Engineer: The target is a TetR family transcriptional regulator from Bacillales.

Target sequence: MDKIDRRILKSRQAIQLTFLQMLVTDGFDEITVKHIAETANISRKTFYLHYLDKYDLLDKIVDDHIAQLREICDQKQDKGIIEGSILWFAYFEEHKSFFAALFKSQGASSFRKKLLSFTMWEINKKLNEDSHPIIDRHIFLKFLGTATMGVLESYVLEEVDSDIETVAKQVVQLYEKHI

Starting minibinder: MTLEELKQRREELMQMLQAILASADAGDGDAEEQFEIFEREFDRFIDDYFEFRDRRYGRDRDDDDQ

A model of the two together, with the target as the first chain:
Amino acid sequence: MDKIDRRILKSRQAIQLTFLQMLVTDGFDEITVKHIAETANISRKTFYLHYLDKYDLLDKIVDDHIAQLREICDQKQDKGIIEGSILWFAYFEEHKSFFAALFKSQGASSFRKKLLSFTMWEINKKLNEDSHPIIDRHIFLKFLGTATMGVLESYVLEEVDSDIETVAKQVVQLYEKHI
Amino acid sequence: MTLEELKQRREELMQMLQAILASADAGDGDAEEQFEIFEREFDRFIDDYFEFRDRRYGRDRDDDDQ
């Protein structure tokens, strides 16, 4: 009989799938490593080969989403600013249940900082170097990024009745009033 | 042991396991002995991680109550 447990390396995908199902169903704050391991049919020891805890697992999943979103933004960077905004919001619409679960959670707050930093970086790429020479650039980026994140949260949580195209266009219109 | 040292050691264990599985697929007779060494090192990592977690956070926050 083969004494080497070959499943250890392949369990990462099962862990992620189980976590995502639990995140949507139960919410991040109710998830435990014990429950993930039981549901994925692995040992808790096997979980710790891949992730230190559920926060490490979440961070890696969020990093993957940011990498995918960055790829979309890079491939479409020559689109108009309104179309770029629509593509940005469409990504979160495609993954709406995931991001809604994170926005509702108290323990998952680290994703907000990562997503804000990415959003500010994308806005910075679109600003010319002398936009608003009176206003400090970092303050301006923080203002625009934070406001965008607030609108995103309201949209994802269905607190805004407008469709995605309307939300994306109006965010751009608000930017144009401050640029 | 710091969190960064634990992360580095886990990465080393992952690389060790990958090498062992490649060795087993190639028919190397040492793969089972190498896997036993891996299991001892992995158990040590688990002990060090739980000691770090107890020191940093108190009792286990992810295993029973989370």

Analyst: All structures and outcomes here are predictions, with no measurements behind them.

Engineer: On the binder's first helix, R10 touches target L49, Y51 and L52 and pairs with D56, while I20 grazes target I4. Will R10Y with I20V strengthen predicted engagement?

Analyst: No, it is predicted to weaken. Y10 hydrogen-bonds to the target backbone, but the salt bridge goes and V20 makes no steady contact. The binder shifts, pulling its M14 and L17 off hydrophobic partners, which may explain the loss.

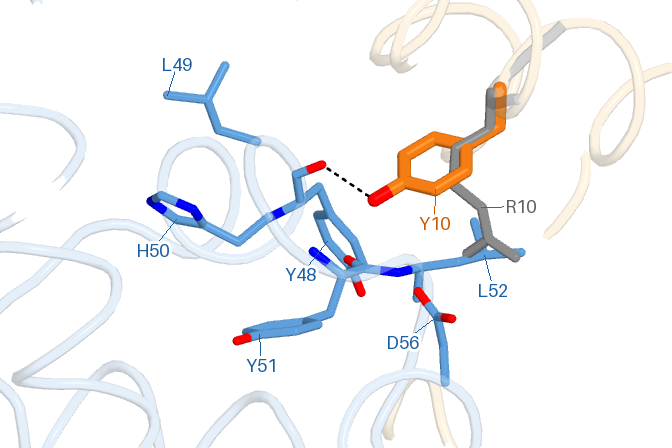
R10Y near target Y48, Y51, L52 and D56, with the old side chain gray, the new orange and target residues blue. The close-ups each come from a single predicted structure, whose polar contacts are dashed; the text counts only contacts that most of the models share.

Engineer: Binder D25 pairs with target R6, E39 has no steady partner, and D63 binds target R44 and Y48. Do D25R, E39D and D63L, together with R10Y, tend to improve or spoil binding?

Analyst: They improve predicted binding, and all four carry forward. In a shifted pose, Y10 bonds to the backbone of target Y48 and Y51, R25 pairs with target D5, and D39 with target K45. L63 loses its contacts. The new salt bridges plausibly help, though no replacement is isolated.

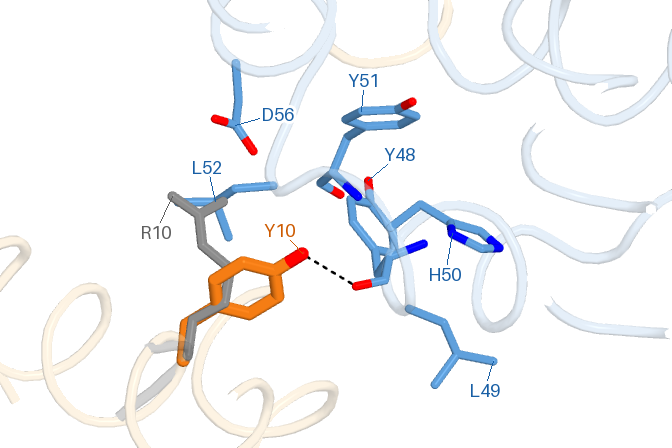
R10Y beside target Y48, Y51, L52 and D56.

Engineer: On the second helix, A31 and E32 touch target M1, F42 lies against target K45, Y48 and L49, and Y49 meets target L52. Are A31W, E32M, F42M and Y49F likely to hurt?

Analyst: Yes, predicted binding falls sharply, and no reliable placement emerges. Crowding at 31 or losing the ring at 42 could be responsible.

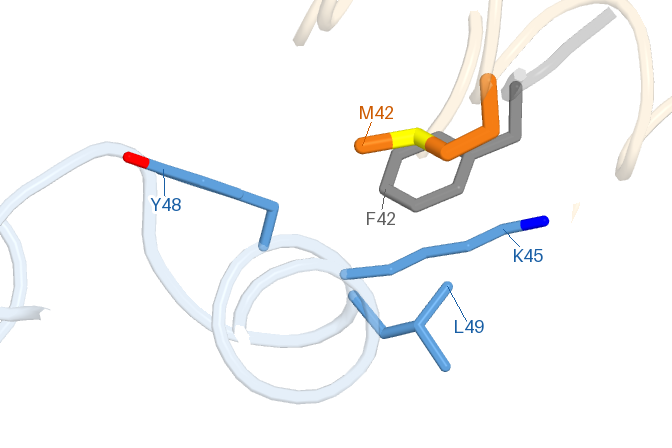
F42M with target K45, Y48 and L49.

Engineer: Binder M14 touches target L49, A31 meets target M1, D39 pairs with target K45, and Q66 is free. How would M14E, A31Y, D39S and Q66L change engagement?

Analyst: They greatly weaken it in the prediction, leaving the pose uncertain. Serine cannot form a salt bridge, and a bulky residue at 31 is again a suspect.

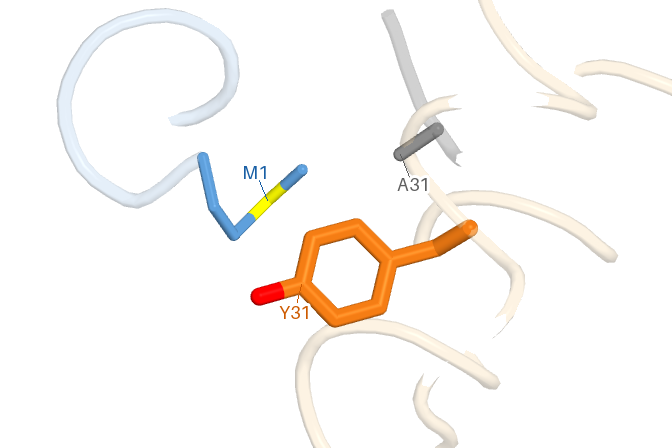
A31Y with target M1.

Engineer: M14 rests on target L49, and F35 on target M1 and I4. After M14K and F35Y, does the binder attach better?

Analyst: Yes, it is predicted to, making this the best design so far. Y35 keeps both contacts, while K14 hydrogen-bonds to the backbone of target H50. That bond may outweigh repulsion from nearby target K60.

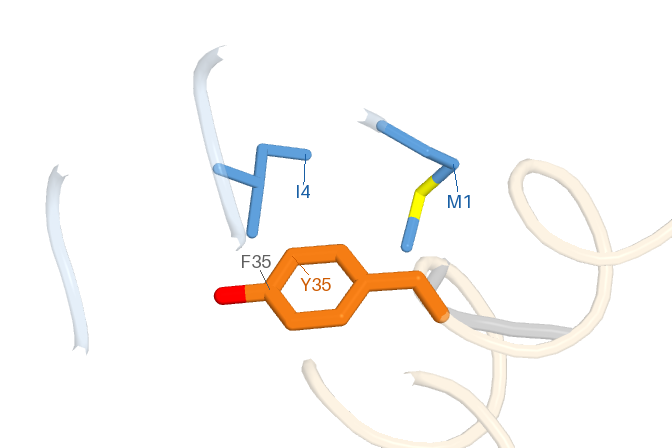
F35Y with target M1 and I4.

Engineer: Binder Y49 packs against target L52 and bonds to its backbone, while R53 grazes target Y48. Would a variant with Y49V and R53Q beat the best design so far?

Analyst: Probably not; it is predicted to fall far short. V49 loses both interactions, Q53 still only brushes Y48, and the binder slips away from target M1. Valine probably lacks the reach to hold this edge.

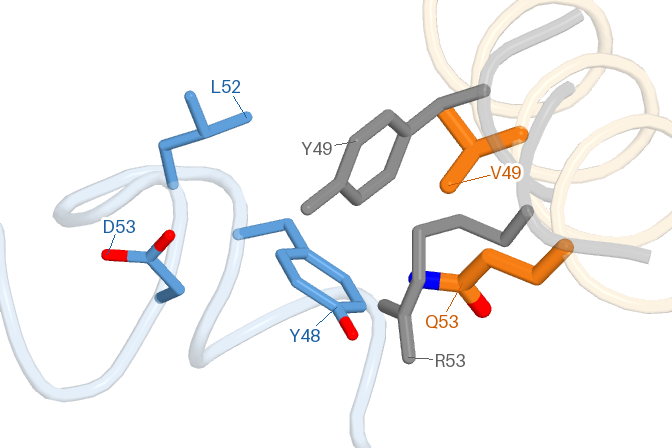
Y49V and R53Q near target Y48, L52 and D53.

Engineer: R25 pairs with target D5, and F42 covers target K45, Y48 and L49. Will R25Q with F42N strengthen engagement?

Analyst: No, predicted engagement is much weaker, with no dependable pose. Glutamine gives up the charge, and small, polar asparagine likely suits that hydrophobic patch poorly.

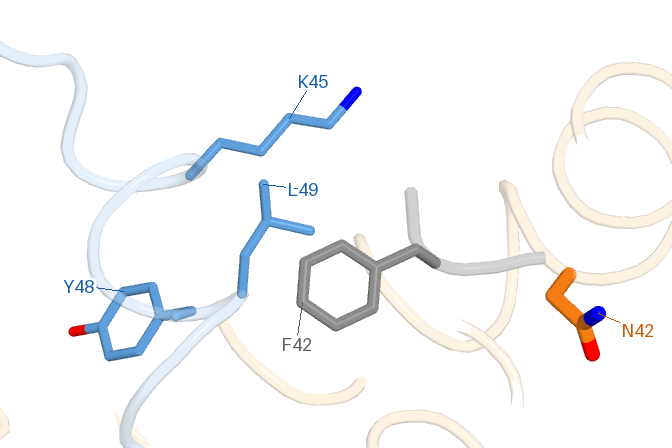
F42N with target K45, Y48 and L49.

Engineer: K14 bonds to the backbone of target H50, and L17 packs against target I8. Do K14N and L17M improve or spoil binding?

Analyst: They tend to spoil predicted binding. N14 only grazes target L49, and M17 only brushes I8 and L49. Asparagine seems too short for lysine's bond, and methionine may fit less snugly.

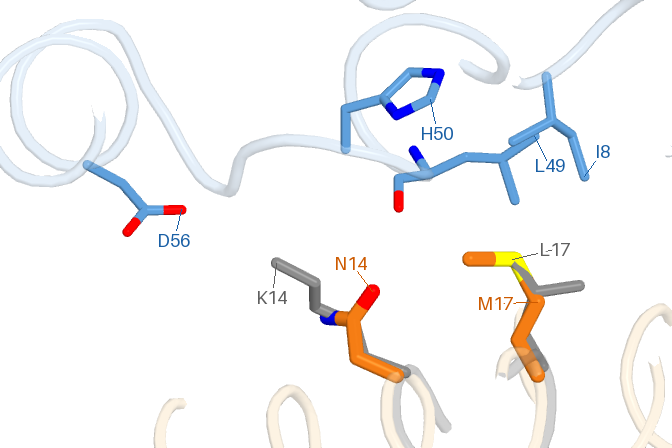
K14N and L17M near target I8, L49 and H50.

Engineer: On the second helix, I46 hardly reaches target Y48, while F50 packs against it. Are I46L and F50D likely to hurt?

Analyst: No, they are predicted to help, and both are kept. L46 packs against target K45 and Y48, D50 pairs with target R44, and binder R53 now hydrogen-bonds to Y48. Leucine apparently fills the space better, while the acid complements the arginine.

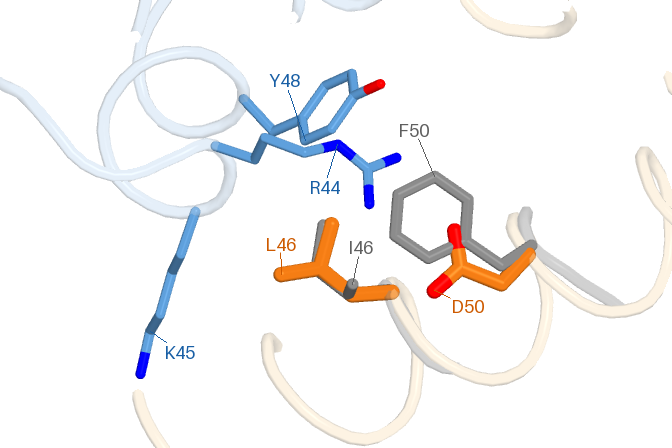
I46L and F50D with target R44, K45 and Y48.

Engineer: Binder F38 and F42 both touch target L49, and F42 also meets K45 and Y48. How would F38K with F42D change engagement?

Analyst: It weakens drastically in the prediction, and no convincing complex forms. Burying charges against a leucine is probably costly, even with target K45 nearby.

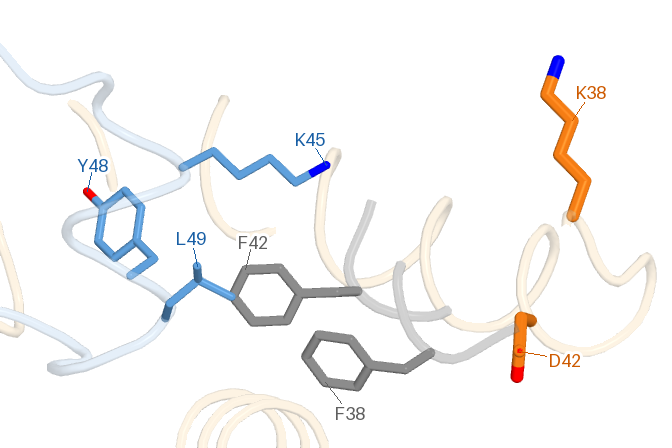
F42D and F38K with target K45, Y48 and L49.

Engineer: F45 touches target L52, and D65, on the third helix, touches target T32. After F45Q and D65N, does the binder attach better?

Analyst: No, it is predicted to attach far less well. N65 hydrogen-bonds to target K54, but Q45 leaves L52, and binder Y49 loses its backbone bond there. The ring at 45 may support that arrangement.

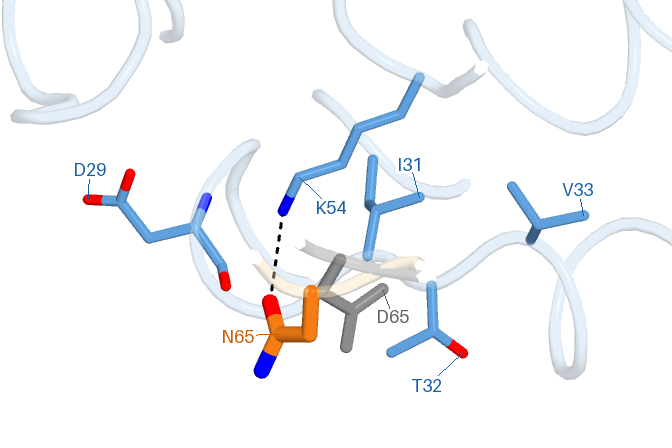
D65N near target T32, V33 and K54.

Engineer: F38 rests on target L49, and D65 on target T32. Would a variant with F38L and D65E beat the best design so far?

Analyst: Probably not; predicted binding is far poorer. Neither new residue holds a steady contact, and binder F42 loses target K45. Despite similar chemistry, these side chains seem to have the wrong shape or length.

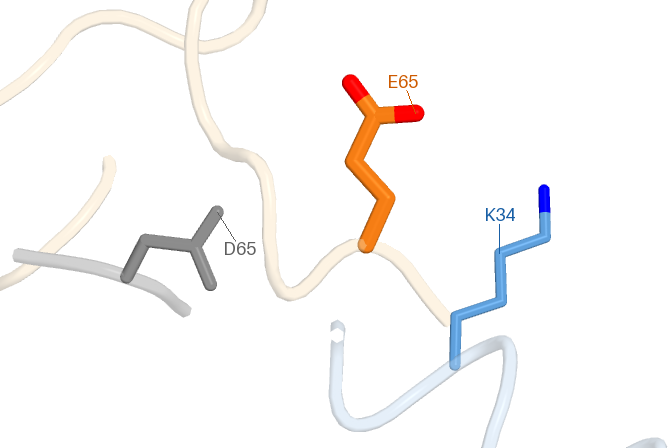
D65E with target K34.

Engineer: L46 packs against target K45 and Y48, and R53 hydrogen-bonds to Y48. Will L46V with R53I strengthen engagement?

Analyst: No, it is predicted to weaken. V46 keeps both partners, but I53 has no steady contact. The lost hydrogen bond may matter more than escaping repulsion from target R44.

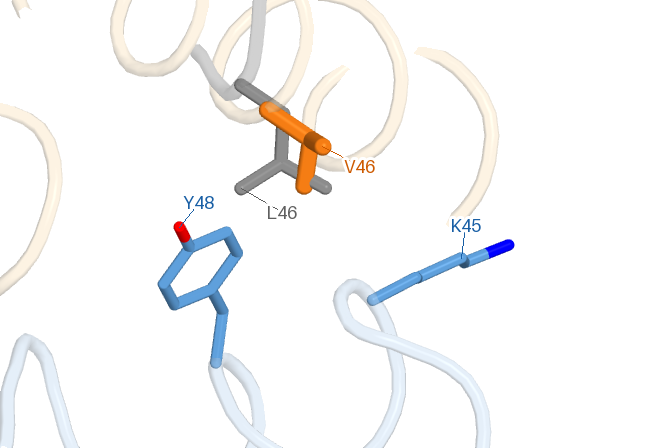
L46V with target K45 and Y48.

Engineer: E32 touches target M1, F42 covers target K45, Y48 and L49, F45 meets target L52, and D64 engages target V33, R44 and Y48. Do E32L, F42W, F45L and D64W improve or spoil binding?

Analyst: They spoil predicted binding badly. L32 and W42 keep their partners, and W64 spreads across more of the target. However, the salt bridge from 64 disappears, L45 leaves L52, and binder Y49 again loses its backbone bond. The added packing apparently cannot compensate.

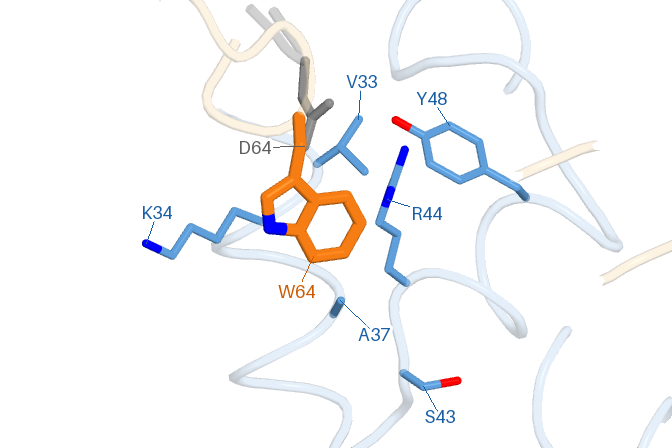
D64W among target V33, K34, A37, R44 and Y48.

Engineer: Y35 touches target M1 and I4, and D39 pairs with target K45. Are Y35L and D39Q likely to hurt?

Analyst: Yes, predicted binding drops. L35 keeps only M1, and neutral Q39 loses K45. Either loss could account for it.

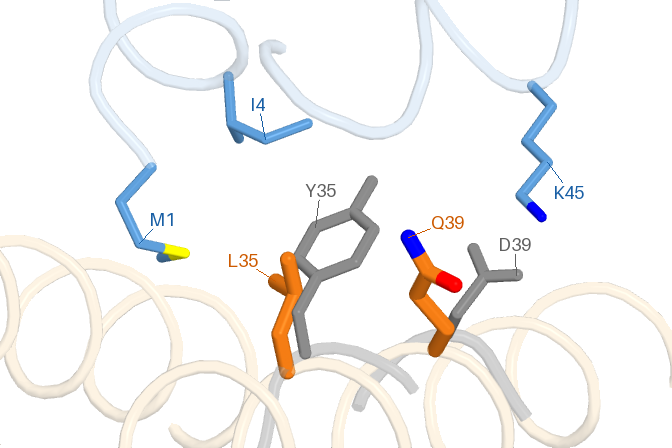
Y35L and D39Q with target M1, I4 and K45.

Engineer: Which design is best overall?

Analyst: The one carrying R10Y, M14K, D25R, F35Y, E39D, I46L, F50D and D63L. It is predicted to bind far better than the start, with a confidently modelled interface.

Final sequence: MTLEELKQRYEELKQMLQAILASARAGDGDAEEQYEIFDREFDRFLDDYDEFRDRRYGRDRDLDDQ

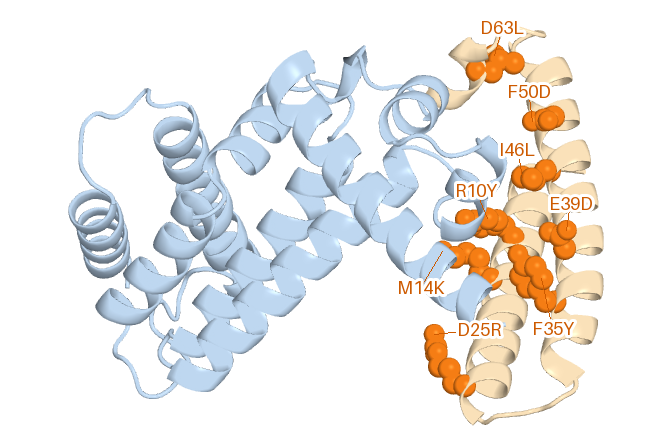
The final complex, with the target pale blue, the binder pale orange and changed side chains as orange spheres.

Engineer: What does this target want from a binder?

Analyst: Replacements came in groups, so individual roles are inferred. The predictions favor a largely aromatic face, with binder F38, F42, F45, L46 and Y49 covering target K45, Y48, L49 and L52. Binder L17, L21 and Y35 cover target M1, I4 and I8.

Around that core, they favor long hydrogen-bond donors: binder Y10, K14 and Y49 for the target backbone, and R53 for target Y48. They also favor matched charges, with binder D39 and D43 facing target K45, D50 and D64 facing target R44, and R25 facing target D5.

Avoid replacing the central rings, especially with polar or charged residues, as well as adding bulk at 31 or giving up the salt bridges from 25, 39 and 64.